# Nanobody substitutions against a Thermodesulfobacteriota cytotoxin

Target, a cytotoxin from Thermodesulfobacteriota (possibly a single domain): MDSKRTKAFKSLFNNLPDNIKESARKQYKVFLENQSHPSLRRKQVGSTRNNRFKVYEVTICMGYRATYFRDEDVYVWFWIGTHDSFDKRY

Starting nanobody, numbered sequentially along its chain: QVQLQESGGGLVQPGGSLRLSCAASGSIDNIIEMGWYRQAPGKQRELVAAISFEGRTDYADSVKGRFTISRDNAKNTVYLQMNSLKPEDTAVYYCTADDVLRGVQYWGQGTQVTVSS

A model of the two together, with the target as the first chain:
């Protein structure tokens, strides 16, 4: 599994509270072991504007989510933050 | 905001070549794909070629083997090398860039390519 993180994702992650960063690291380990794990609540939330990539959301913890899109075998994480702030875009 | 500056269009004879360029500037850190669309008079806009952040390319069947998309990450510029041009390639060519964080697709103003004797 190849995972990449955008510059924006790294910045958003670095600005998270420490307890949220820890939850994100834990959920990423869960994701690596089983992308269908129930705690992830993974769902497709839309597609990129060009309709070429599906956008997925996973749950980090209460109130926090992260998103990625899949380019063939590469998972590209591009956003992490509060659930309300993301729903307005997708 | 992202600005796209296209260049390289023009008039060329069948069998000739052109190279289109598109330079991206502004808030480009979240562009995950750039590409070229074209629209001929009376026809729908169609994807010609795309190149992803990771360098994966995709082409319309009608141009495969004749057109090549490439990207210079240092210059934030994509190129479309168009060889063996046919009258059917005549169209306005638009550069696009897709910002995944903002959920927005940016479009250039277009450049005319005319393939005619």

All structures and binding effects described here were computed, not measured.

## Round 1: glutamate 54 to aspartate, glycine 103 to glutamate

The nanobody's Glu54, in CDR2, rested against target Lys4, while Gly103, in CDR3, grazed target Arg49 and Tyr90. The pair was predicted to diminish binding sharply. No reliable pose emerged, so neither substitution could be blamed individually.

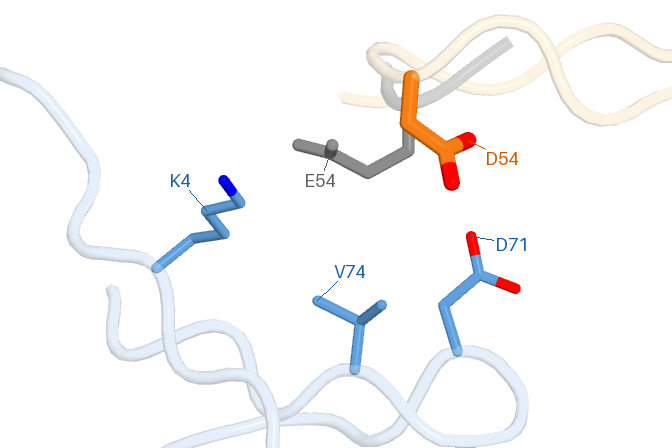
Glutamate 54 to aspartate, overlaid on the earlier pose near target Lys4, Asp71 and Val74, with the old side chain gray, the new orange and target residues blue. Only one of the repeated predictions is pictured each time, with dashes for its possible hydrogen bonds; a bond that most other predictions lack is treated as absent in the text.

## Round 2: arginine 56 to serine, glutamine 105 to glutamate

Arg56, in CDR2, formed salt bridges with target Asp71 and Glu72, despite lying near the target's positive Arg52. Gln105, in CDR3, leaned on target Arg49. This variant ranked lower. Its placement was uncertain, but serine could not have kept those salt bridges, a plausible cost.

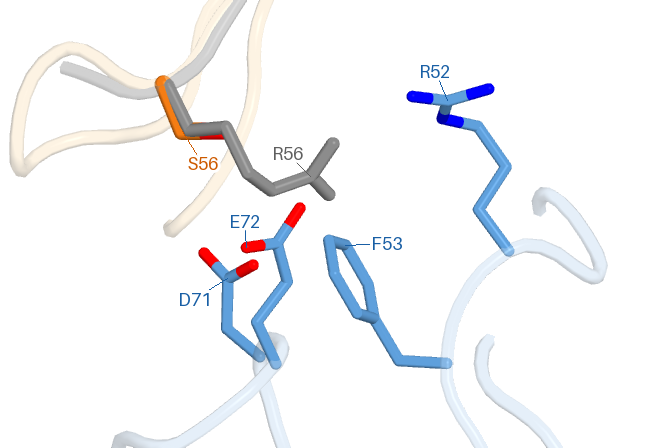
Arginine 56 to serine, overlaid on the earlier pose near target Arg52, Asp71 and Glu72.

## Round 3: glutamate 33 to leucine, leucine 101 to phenylalanine

Glu33, in CDR1, hydrogen-bonded to target Asn50, paired with Arg52 and touched Phe53. Leu101, in CDR3, lay against target Trp79, its backbone hydrogen-bonded to Arg89. Predicted binding diminished. The complex could not be modelled dependably, though losing Glu33's polar interactions may have contributed.

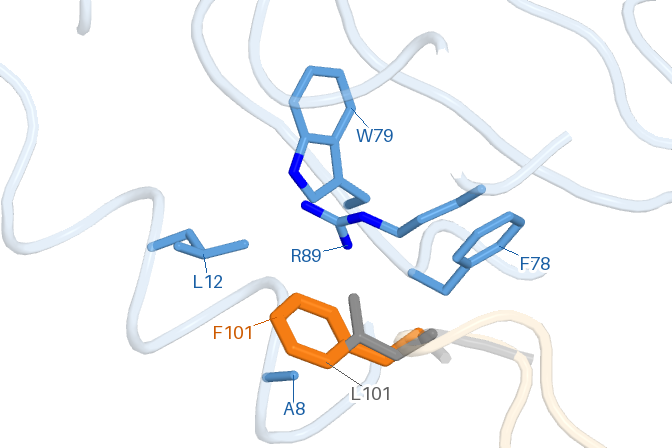
Leucine 101 to phenylalanine, near target Phe78, Trp79 and Arg89.

## Round 4: leucine 101 to lysine

Here Leu101, the neighbor of target Trp79 and Arg89, changed alone. The design ranked lower and lacked a trustworthy pose. A positive charge probably suited this aromatic, arginine-flanked surface less well than leucine's compact hydrocarbon.

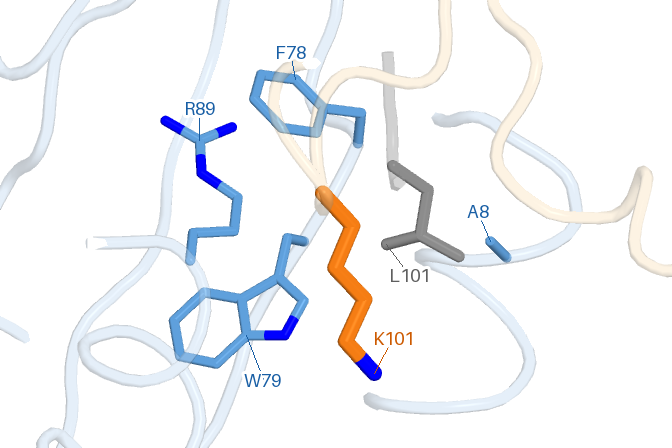
Leucine 101 to lysine, near target Phe78, Trp79 and Arg89.

## Round 5: valine 104 to proline

Val104, in CDR3, only brushed target Arg49. Proline was predicted to diminish binding greatly, and left no credible pose. So marginal a contact did not explain the loss; proline may have distorted the loop's backbone.

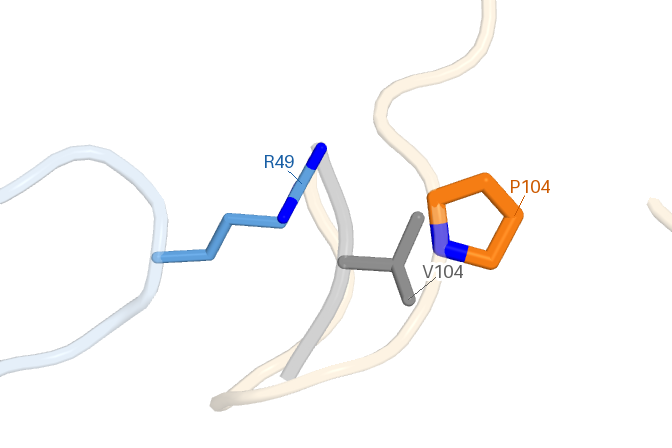
Valine 104 to proline, near target Arg49.

## Round 6: asparagine 30 to tyrosine, glutamate 54 to leucine

Asn30, in CDR1, skimmed target Thr6 and Ala8, and Glu54 lay against target Lys4. Together the substitutions were predicted to boost binding greatly, and the variant became the baseline.

Tyr30 settled on target Ala8 and Phe78, and Leu54 on Asp71 and Val74. Nanobody Ile32 and Val100 also reached target Thr48, while nanobody Asp29 lost its salt bridge to Lys7. Better coverage of nonpolar surface likely outweighed that loss, though the credit could not be divided.

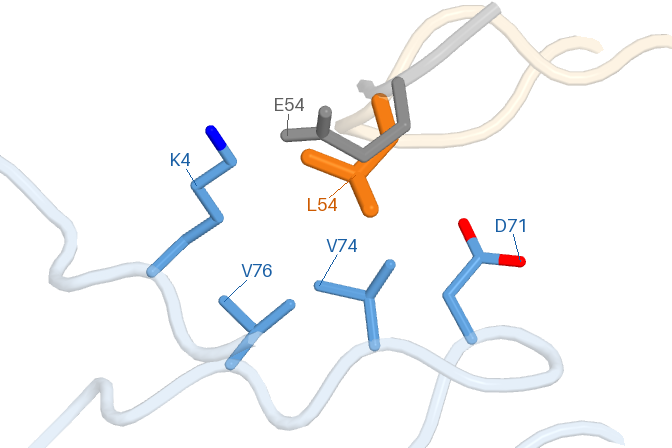
Glutamate 54 to leucine, near target Lys4, Asp71, Val74 and Val76.

## Round 7: serine 52 to aspartate, leucine 101 to asparagine

The nanobody's Ser52, in CDR2, hydrogen-bonded to target Asp71, and Leu101 now nestled among target Phe78, Trp79, Phe86 and Arg89. The result ranked far lower, with no convincing pose. Aspartate may have repelled Asp71, and asparagine may have been too polar for the aromatic cluster.

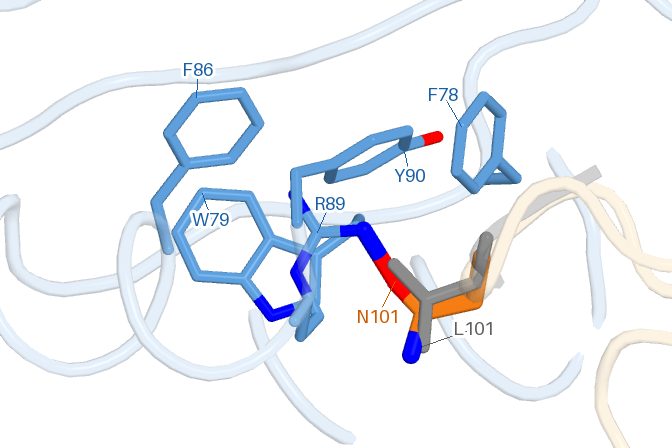
Leucine 101 to asparagine, near target Phe78, Trp79, Phe86 and Arg89.

## Round 8: isoleucine 32 to methionine, arginine 102 to alanine

Ile32, in CDR1, sat against target Thr48, Phe53 and Phe69, whereas Arg102, in CDR3, scarcely met target Arg89 and Tyr90. The combination was predicted to diminish binding. Met32 kept Phe69 but traded Thr48 and Phe53 for Thr6, and Ala102 remained peripheral. A poorer fit at 32 seemed plausible, but was not isolated.

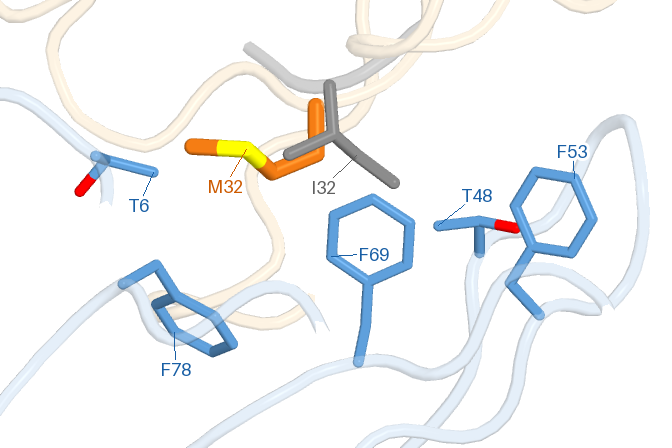
Isoleucine 32 to methionine, near target Thr6, Thr48, Phe53 and Phe69.

## Round 9: serine 52 to threonine

Ser52 offered a hydrogen bond to target Asp71. Threonine ranked higher and joined the baseline. It preserved that bond while packing against target Phe53 and Asp71, suggesting that the added methyl filled space without sacrificing the hydroxyl's role.

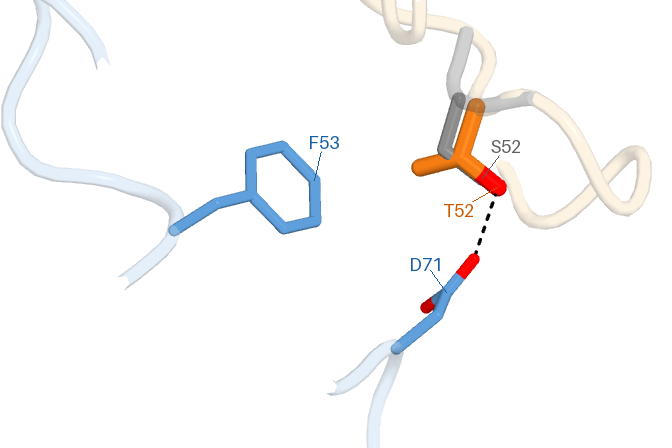
Serine 52 to threonine, near target Phe53 and Asp71.

## Round 10: arginine 56 to tyrosine

Arg56 still bridged the target's acidic Asp71 and Glu72. With tyrosine, predicted binding diminished steeply. The ring touched both residues but formed no salt bridges, and nanobody Leu54 lost contact with target Val76. Packing apparently could not replace positive charge here.

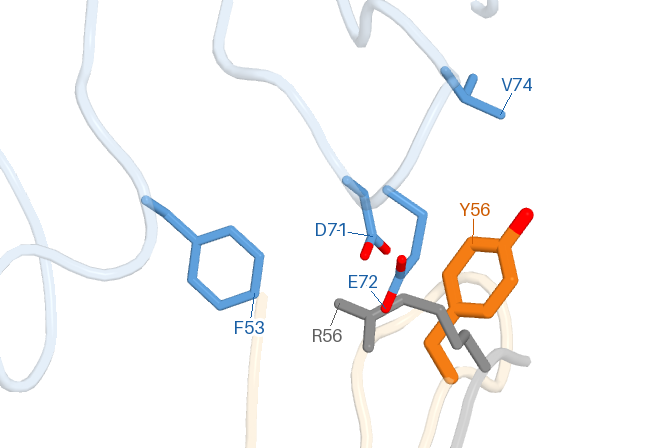
Arginine 56 to tyrosine, near target Asp71 and Glu72.

## Round 11: aspartate 29 to tyrosine, tyrosine 30 to arginine

Asp29, in CDR1, by now only grazed target Ala8, while Tyr30 covered Ala8 and Phe78. This design ranked far lower and could not be placed reliably. Exchanging an aromatic ring for a charge on that nonpolar patch was a likely cost, although position 29 may have contributed.

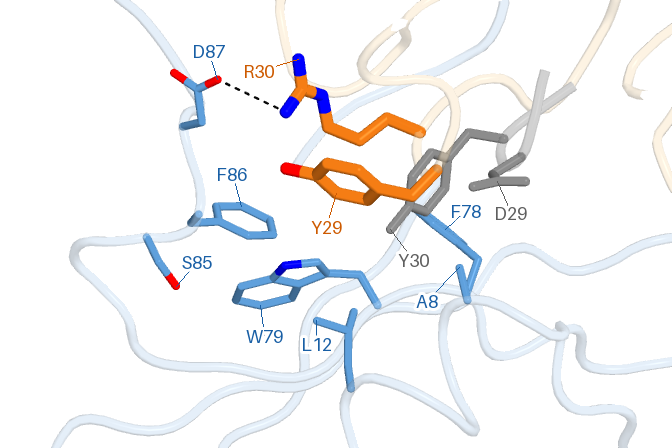
Tyrosine 30 to arginine and aspartate 29 to tyrosine, near target Ala8, Phe78 and Trp79.

## Round 12: leucine 54 to proline, arginine 56 to tyrosine

Leu54 lay across target Asp71, Val74 and Val76, and Arg56 paired with Asp71 and Glu72. A large drop in binding was predicted, and the pose became uncertain. Tyr56 had already been costly alone, so proline's own effect remained unknown.

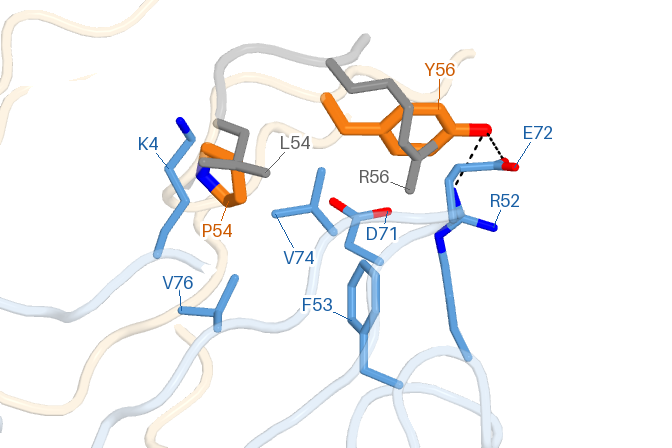
Arginine 56 to tyrosine and leucine 54 to proline, near target Asp71, Glu72, Val74 and Val76.

## Round 13: aspartate 58 to tyrosine, valine 100 to isoleucine

Asp58, in CDR2, made a salt bridge with target Arg52, and Val100, in CDR3, touched target Thr48, Phe69 and Phe78. The pair was predicted to boost binding, and both entered the baseline.

Tyr58 packed against Arg52, while Ile100 kept both phenylalanines and exchanged Thr48 for Val55. Nanobody Asp98 lost its hydrogen bond to target Asn50. Aromatic contact with the arginine, fuller hydrophobic packing, or both could have driven the gain.

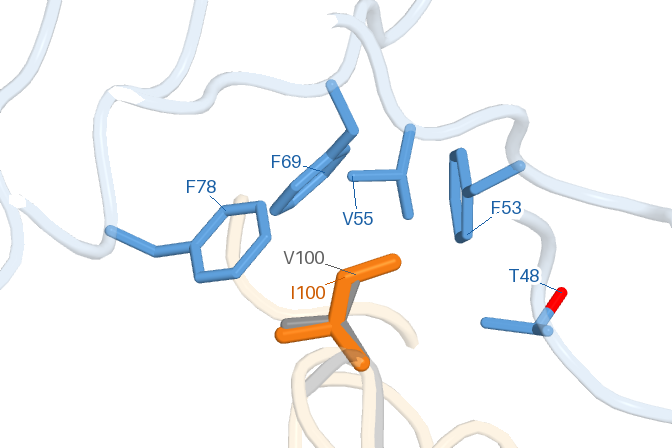
Valine 100 to isoleucine, near target Thr48, Val55, Phe69 and Phe78.

## Round 14: isoleucine 32 to tyrosine

Ile32 occupied the surface formed by target Thr48, Phe53 and Phe69. Tyrosine ranked lower. It retained the phenylalanines but lost Thr48, perhaps because a flat ring fitted less snugly than a compact, branched side chain.

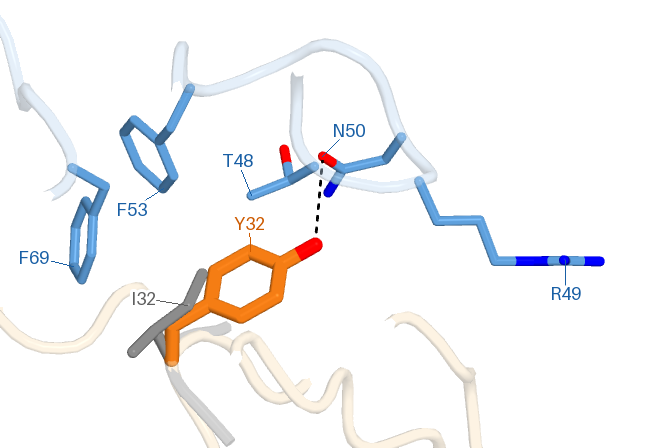
Isoleucine 32 to tyrosine, near target Thr48, Phe53 and Phe69.

## Round 15: arginine 56 to lysine

Arg56 engaged both target Asp71 and Glu72. Lysine left predicted binding essentially unchanged, and the baseline kept arginine. Lys56 paired only with Glu72. Given the poorer showing of the serine and tyrosine variants, positive charge seemed to matter more than reaching both acids.

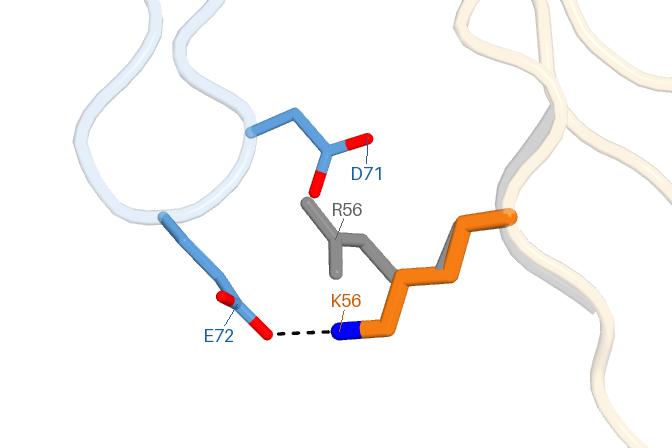
Arginine 56 to lysine, near target Asp71 and Glu72.

## Round 16: isoleucine 32 to lysine

The baseline's Ile32 again lay against target Thr48, Phe53 and Phe69. Lysine was predicted to diminish binding severely. It touched the same residues, so the contacts alone did not explain the result. Burying a charge beside the phenylalanines was the probable penalty.

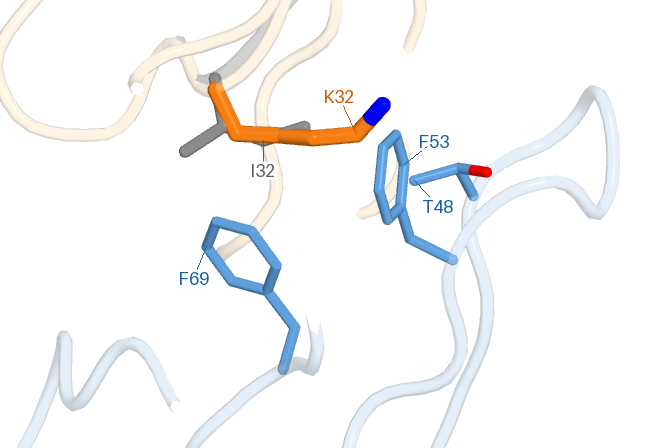
Isoleucine 32 to lysine, near target Thr48, Phe53 and Phe69.

## Round 17: tyrosine 58 to alanine

Tyr58 rested on target Arg52. The alanine variant ranked lower. Ala58 hardly reached the arginine, and neighboring contacts shifted. The ring therefore seemed useful, though this did not establish that tyrosine alone beat the original aspartate.

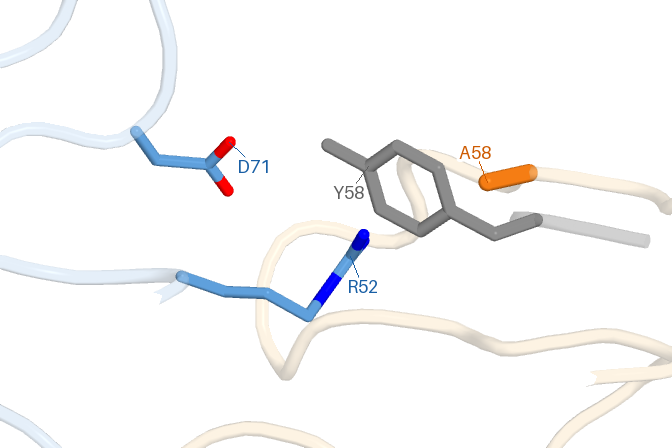
Tyrosine 58 to alanine, near target Arg52 and Asp71.

## What the target wants from a binder

The best design came from round 13 and carried Tyr30, Thr52, Leu54, Tyr58 and Ile100. It ranked far higher than the start, with a confidently predicted interface.

Its sequence: QVQLQESGGGLVQPGGSLRLSCAASGSIDYIIEMGWYRQAPGKQRELVAAITFLGRTYYADSVKGRFTISRDNAKNTVYLQMNSLKPEDTAVYYCTADDILRGVQYWGQGTQVTVSS

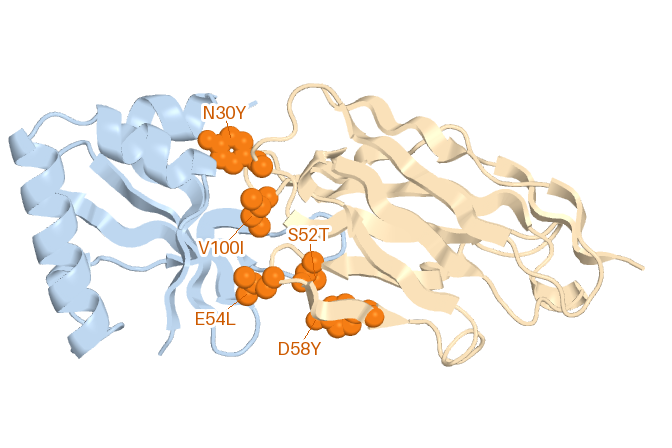
The whole final complex, with the target pale blue, the nanobody pale orange and side chains differing from the start as orange spheres.

The predictions favored hydrophobic coverage of the target's strands: an aromatic at nanobody position 30 against Ala8 and Phe78, isoleucine at 32 against Phe53 and Phe69, leucine at 54 over Val74 and Val76, isoleucine at 100 against Val55, Phe69 and Phe78, and leucine at 101 beside Trp79. The choices at 30, 54 and 100 were tested only in combinations.

Around that core, they favored threonine at 52 to hydrogen-bond with target Asp71, a positive side chain at 56 for Glu72, and tyrosine at 58 against Arg52. The nanobody's Glu33 kept its bonds to target Asn50 and Arg52, and its backbone at 101 and 102 hydrogen-bonded to target Arg89 and Tyr90.

The predictions argued against lysine at 32 or 101, tyrosine at 32, an uncharged residue at 56, alanine at 58 and proline at 104. Every variant that introduced an acid also ranked lower, although each carried a second substitution.